Interviewer: The target is protease inhibitor SIL-V1/SIL-V4 from Streptomyces netropsis: SLFAPSALVLTVGEGESAADSGVQRAVTLTCTPKASGTHPAARAACDQLRAVDGDFKALVTTKSDRVCTKEYRPIVITAEGVWDGHRVSYEHKFANPCMASDGKGVVFEF

The starting antibody Fv, numbered sequentially along each chain, is: VH: EVQLVQSGAEVKKPGASVKVSCKASGYNFTFSFIHWVRQAPGQGLEWIGYILLLIDFPTYRRKFQGRVTMTADTSTSTVYMELSSLRSEDTAVYYCARADLINFELDYWGQGTLVTVSS VL: DVQVTQSPSSLSASVGDRVTITCRSSQSLEYSKNKNGLSWYLHKPGKAPQLLIYEASNRASGVPDRFSGSGSGTDFTLTISSLQPEDFATYYCQQSQKTPWTFGQGTKVEIK

In silico complex, binder last:
């Protein structure tokens, strides 16, 4: 498509939700026309997103073989913007940083 | 405070081109879209297109494809819309309007630029 | 492209009347759970359009509470509970779920 941009703002923070979280880190990620932005691994992040056609639910896993404490220190990740011309608004909460480190993928590693 | 200030009114002959500017201030220019919308006399609002400033990428409604060009100068926070091969039907007030990547509503609008195409 | 169609195209009403305008989309405007990319604008001759409602139901800053929006998916409604003299204008819905972002054809609200 002539006008199918992919450009996102990605955040990671502590809190219960995007609205209630303190954003700790934020990057821009553009995948159209090429991978760029402030994301430290933009190419790899874009490749991961393209593999799932921008489906953040498929990208982010809540299941892990890692042994984590059950401490409740929630981490929220968000993505806002456009993917292939469609509006994206995604957020996901992990129970604690250990679970987040395993589940968020290279897209949210920043 | 967010402001969008457009260039002044234009009178053109059929077949000519017009270039309207929209200078933005009061917010992070590159983290946004600038949309162009027009209203011909007696008609509704007609979306022309936008430019996504984060990637300097314009998107146009098919009707205007080939006749419209949107560009940006990030050093002056200014967007330009050029419409070529003008016809009398292009007589309208042209607005620029801002949306950011998070909220997507057109919350701030320029004052409008009247373009009159007459023989 | 996503098309949005308003009904009615025009109406006549008196001060104090309840006015309802509908907007129907050719595709769902739900871009995230319980979030719909549908906005309403007011436009008066000689002035720039003014945002009234965003995300289907949220009033923009400074908009009187007589304006309310509702709906989800493909069907949306703007309601003016008690029409005031300053409300005679043309109203537009606009979708922002998918590029290109498109406006409805407008609903002109005139004094009876």
């Amino acid at each position: 498509s002539l006008f199918a941009p992919s450009a996102l703002v990605l955040t990671v923070g502590e809190g219960e939700s995007a609205a209630d979280s303190g954003v700790q880190r934020a990057v821009t990620l553009t995948c159209t026309p090429k991978a760029s932005g402030t994301h430290p691994a933009a190419r790899a992040a874009c490749d991961q997103l393209r593999a799932v056609d921008g489906d953040f639910k498929a990208l982010v896993t809540t299941k892990s073989d890692r042994v984590c404490t059950k401490e409740y220190r929630p981490i929220v990740i968000t993505a806002e913007g456009v993917w292939d011309g469609h509006r994206v608004s995604y957020e996901h909460k992990f129970a604690n940083p250990c679970m987040a480190s395993d589940g968020k993928g290279v897209v949210f590693e920043f | 405070e967010v402001q969008l200030v457009q260039s002044g009114a234009e009178v053109k002959k059929p077949g000519a081109s017009v270039k309207v500017s929209c200078k933005a201030s009061g917010y992070n220019f590159t983290f946004s879209f600038i949309h162009w919308v027009r209203q011909a006399p007696g008609q509704g609002l007609e979306w022309i297109g936008y430019i996504l400033l984060l990637i300097d990428f314009p998107t146009y409604r098919r009707k205007f494809q080939g006749r419209v060009t949107m560009t940006a100068d990030t050093s002056t926070s200014t967007v330009y819309m050029e419409l070529s091969s003008l016809r009398s039907e292009d007589t309208a007030v042209y607005y620029c309007a801002r949306a950011d990547l998070i909220n997507f509503e057109l919350d701030y609008w320029g004052q409008g630029t009247l373009v009159t195409v007459s023989s | 492209d996503v098309q949005v169609t308003q009904s009615p195209s025009s109406l006549s009403a008196s001060v104090g009347d309840r006015v309802t305008i509908t907007c129907r989309s050719s595709q769902s405007l739900e871009y995230s759970k319980n979030k719909n990319g549908l906005s309403w604008y007011l436009h008066k001759p000689g002035k720039a359009p003014q945002l009234l409602i965003y995300e289907a139901s949220n009033r923009a800053s400074g908009v009187p509470d007589r304006f309310s929006g509702s709906g989800s998916g493909t069907d949306f409604t703007l309601t003016i509970s008690s029409l005031q003299p300053e409300d005679f204008a043309t109203y537009y819905c606009q979708q922002s779920q998918k590029t290109p972002w498109t406006f409805g054809q407008g609903t002109k609200v005139e004094i009876k």

Designer: All structures and binding effects here are predicted, not measured, and may be mistaken.

Interviewer: Is heavy-chain F104Y, in CDR-H3, an improvement over the start?

Designer: No, it's a large predicted step backward. The phenylalanine rests against target G81, V82 and R87, and the added hydroxyl may not fit there. That is an inference, since the variant has no reliable pose.

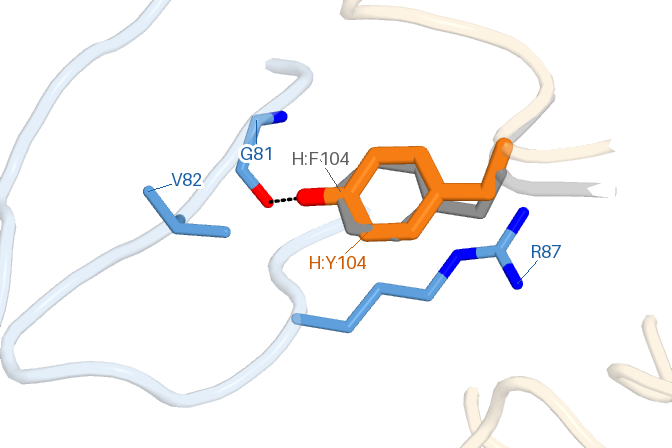
Heavy-chain F104Y, with the old side chain gray, the new one orange, and target G81, V82 and R87 blue. Only one of the repeated predictions is pictured each time, with dashes for its possible hydrogen bonds; the text follows the consensus of the predictions, so the two can differ.

Interviewer: Is heavy-chain L54N with light-chain K98S predicted to be the better binder?

Designer: No, predicted comparable. In CDR-H2, asparagine keeps leucine's contact with target T28 and adds a hydrogen bond, while the CDR-L3 serine still touches target H86. The pose shifts, gaining packing elsewhere but losing contacts including light-chain E55's salt bridge to target R87. These changes may cancel out.

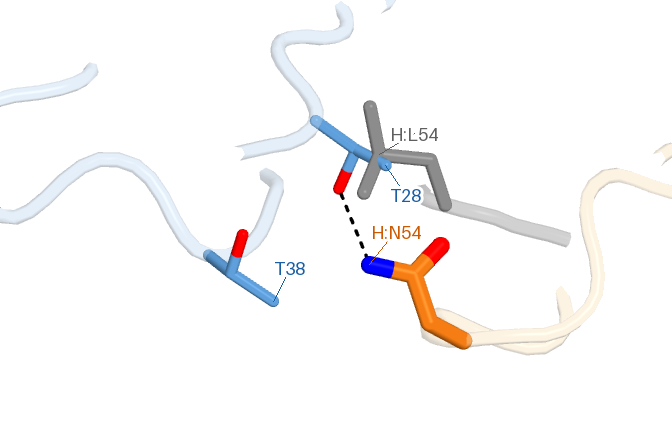
Heavy-chain L54N near target T28 and T38, with the old binder overlaid on the new pose.

Interviewer: Does light-chain G37Q/Q97N give better affinity?

Designer: No, far poorer predicted affinity. In the parent, G37 in CDR-L1 grazes target R87, and Q97 in CDR-L3 bonds to it backbone to backbone. The variant can't be placed confidently. Glutamine may crowd the glycine's space, but neither swap is tested alone.

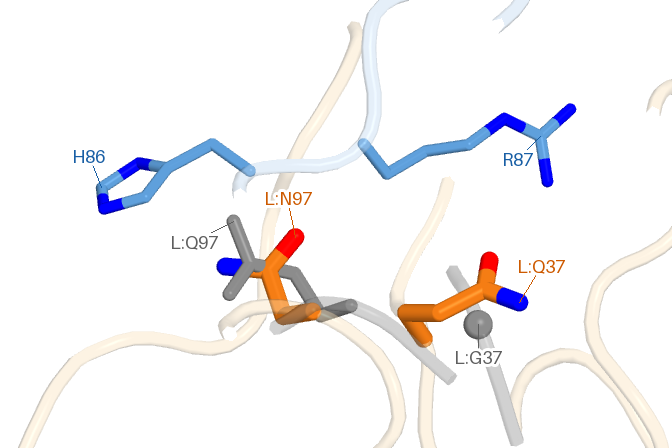
Light-chain G37Q/Q97N with target H86 and R87.

Interviewer: What is the expected affinity change for heavy-chain N103E?

Designer: None to speak of. This CDR-H3 position goes from brushing target R87 to hydrogen-bonding it through the backbone, which needs no glutamate side chain. Despite added contacts with target F3 and P5, the start remains the parent.

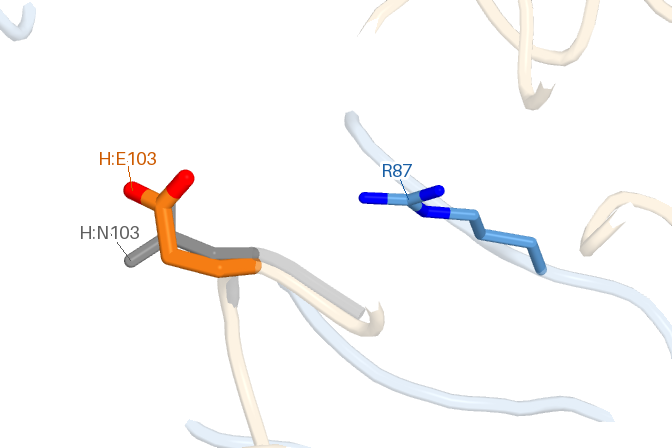
Heavy-chain N103E with target R87.

Interviewer: Would you tag heavy-chain F104L better, worse or a tie?

Designer: Better, by a wide predicted margin, so it becomes the parent. Leucine keeps the packing on target R87 while giving up G81 and V82. Meanwhile, heavy-chain F33, Y50 and I102 gain contact with target V82, P5 and V9, respectively. A smaller hydrophobic group may let the surfaces settle together better than either aromatic ring does.

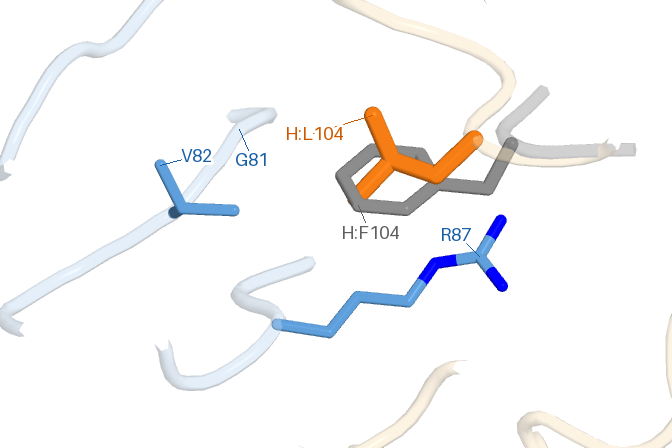
Heavy-chain F104L with target G81, V82 and R87.

Interviewer: Does heavy-chain I55F, in CDR-H2, improve on that parent?

Designer: No, it's a major predicted setback, with no trustworthy pose. Isoleucine lies against target T30 and P33, where a larger, rigid ring may lack room.

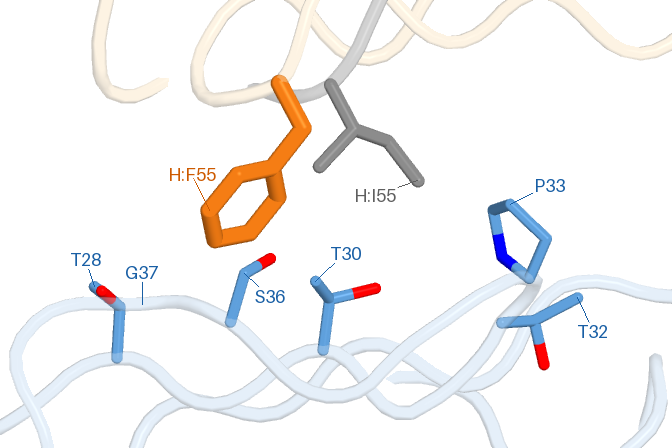
Heavy-chain I55F with target T28, T30, T32 and P33.

Interviewer: Is heavy-chain E105Y, in CDR-H3, predicted to bind better?

Designer: No, predicted far worse, and its placement is uncertain. The glutamate forms a salt bridge with target R87. Tyrosine removes the negative charge and adds bulk, either of which could be responsible.

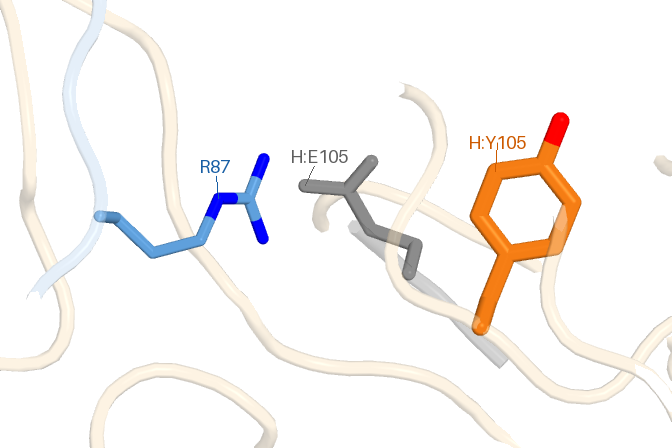
Heavy-chain E105Y with target R87.

Interviewer: Does heavy-chain F57Y with light-chain W101Y give better affinity than the parent has?

Designer: Yes, better predicted affinity, and both swaps carry forward. The CDR-H2 tyrosine retains packing on target F3, P5 and P33, extends it to S1 and A4, and hydrogen-bonds to S1 and the F3 backbone. Light-chain position 101, in CDR-L3, has no lasting target contact before or after. The gain comes despite lost contacts with target V9 and G85.

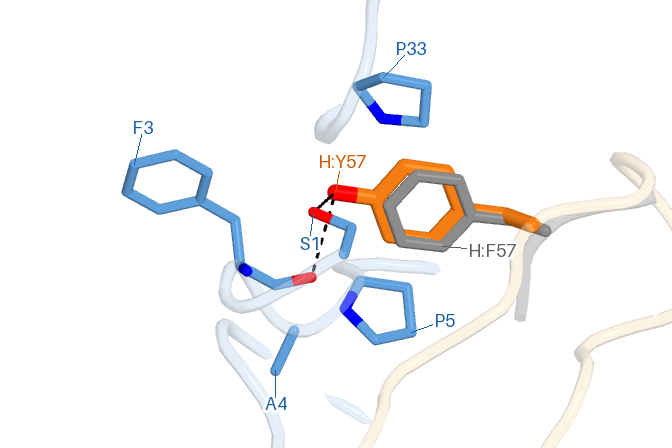
Heavy-chain F57Y with target S1, F3, A4, P5 and P33.

Interviewer: What affinity change is expected for light-chain S32F, in CDR-L1?

Designer: A decrease. Phenylalanine spreads across target S89, Y90 and E91 but forfeits serine's hydrogen bond to the S89 backbone. Heavy-chain E105 also loses its salt bridge to target R87. The extra packing apparently doesn't repay the polar losses.

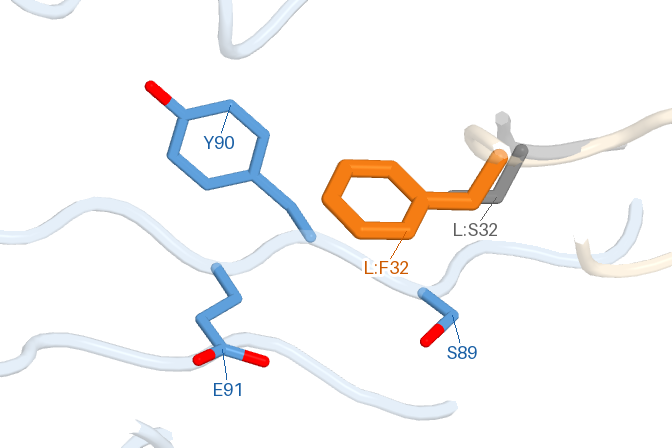
Light-chain S32F with target S89, Y90 and E91.

Interviewer: Better, worse or tie for heavy-chain Y57F?

Designer: Worse, by prediction. The ring still meets target F3, A4, P5 and P33, but its hydrogen bonds vanish, as does heavy-chain P58's backbone bond to target S1. Because light-chain Y101 stays, this reversal isolates the heavy-chain hydroxyl as a contributor.

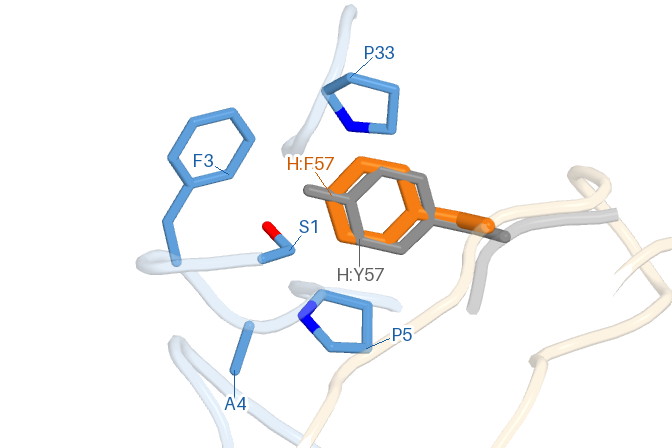
Heavy-chain Y57F with target S1, F3, A4, P5 and P33.

Interviewer: Is light-chain S32N an improvement over the parent?

Designer: No, it's a computed step backward. Like serine, asparagine touches target S89 and bonds to its backbone, so the contacts don't explain the drop. Both replacements tried here are larger than serine, suggesting that size matters.

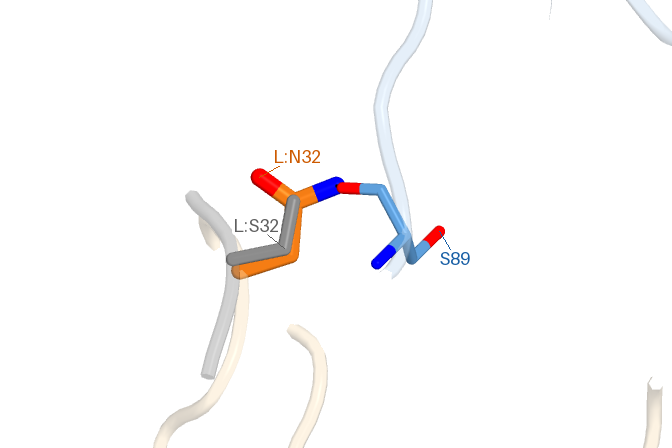
Light-chain S32N with target S89.

Interviewer: Is heavy-chain N103S with light-chain Y31F predicted to be the better binder?

Designer: No, predicted comparable, so the parent stays. Serine gains the backbone bond to target R87 seen with glutamate, again without evident benefit. In CDR-L1, phenylalanine preserves tyrosine's packing against target R87 and S89, so the ring may be what counts.

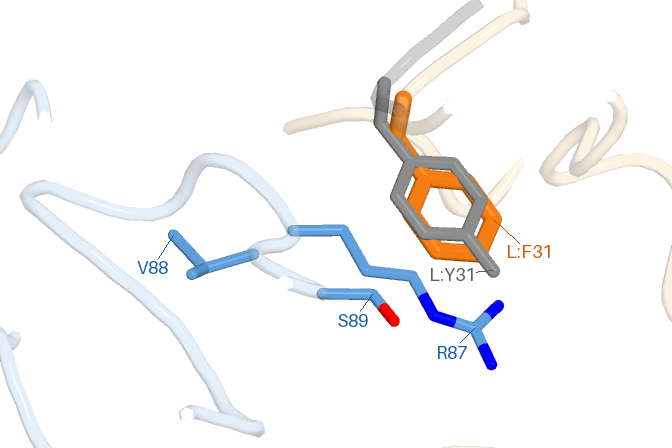
Light-chain Y31F with target R87, V88 and S89.

Interviewer: Does heavy-chain D100L, in CDR-H3, give better affinity?

Designer: Yes, slightly better modelled affinity, making it the parent. Neither residue consistently touches the target, so the contacts offer no explanation. Removing the charge might affect the loop indirectly.

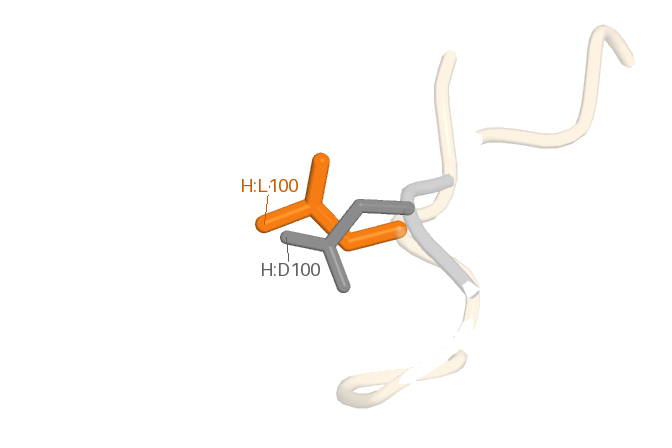
Heavy-chain D100L, with no target residue near enough to draw.

Interviewer: What is the expected affinity change for light-chain S96D/Q97V, in CDR-L3?

Designer: Essentially none, and neither swap is kept. Aspartate turns serine's hydrogen bond with target R87 into a salt bridge, while valine preserves glutamine's backbone pairing with it. That arginine already has acidic partners, so another may add little.

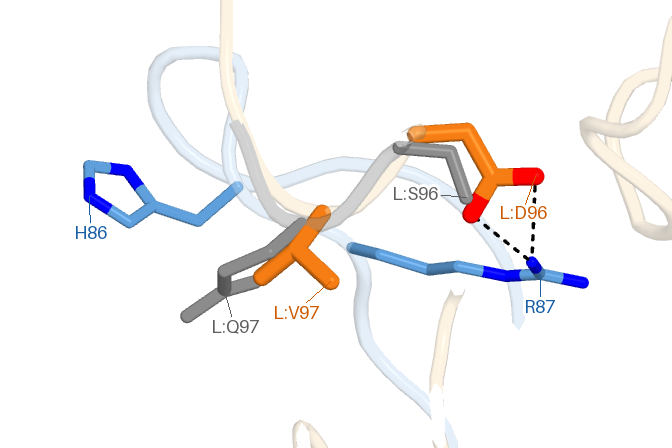
Light-chain S96D/Q97V with target H86 and R87.

Interviewer: Which design comes out best overall?

Designer: The one with heavy-chain F57Y/D100L/F104L and light-chain W101Y. It has a confidently modelled interface and is predicted to bind far better than the start: VH: EVQLVQSGAEVKKPGASVKVSCKASGYNFTFSFIHWVRQAPGQGLEWIGYILLLIDYPTYRRKFQGRVTMTADTSTSTVYMELSSLRSEDTAVYYCARALLINLELDYWGQGTLVTVSS VL: DVQVTQSPSSLSASVGDRVTITCRSSQSLEYSKNKNGLSWYLHKPGKAPQLLIYEASNRASGVPDRFSGSGSGTDFTLTISSLQPEDFATYYCQQSQKTPYTFGQGTKVEIK

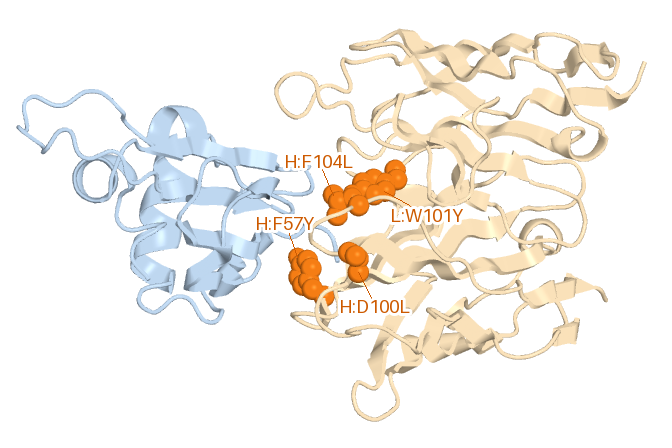
The final complex, with the target pale blue, the binder pale orange and the changed side chains as orange spheres.

Interviewer: What does this target want from a binder?

Designer: The predictions favor surrounding target R87 with complementary chemistry: acids at heavy-chain E105 and light-chain E55, packing from heavy-chain L104 and the ring of light-chain Y31, and hydrogen bonds from light-chain S96 and the Q97 backbone.

They also favor tyrosine at heavy-chain 57, packing and hydrogen-bonding along the target's N-terminus, and a small serine at light-chain 32 against target S89. Aliphatic heavy-chain I55, L101 and I102 cover the target's strands around T30, V9 and E80.

They argue against aromatic rings at heavy-chain 55, 104 and 105, larger residues at light-chain 32, and the light-chain G37Q/Q97N pair. Fit seems to matter more than added contacts, since an extra hydrogen bond or salt bridge often leaves predicted binding about the same.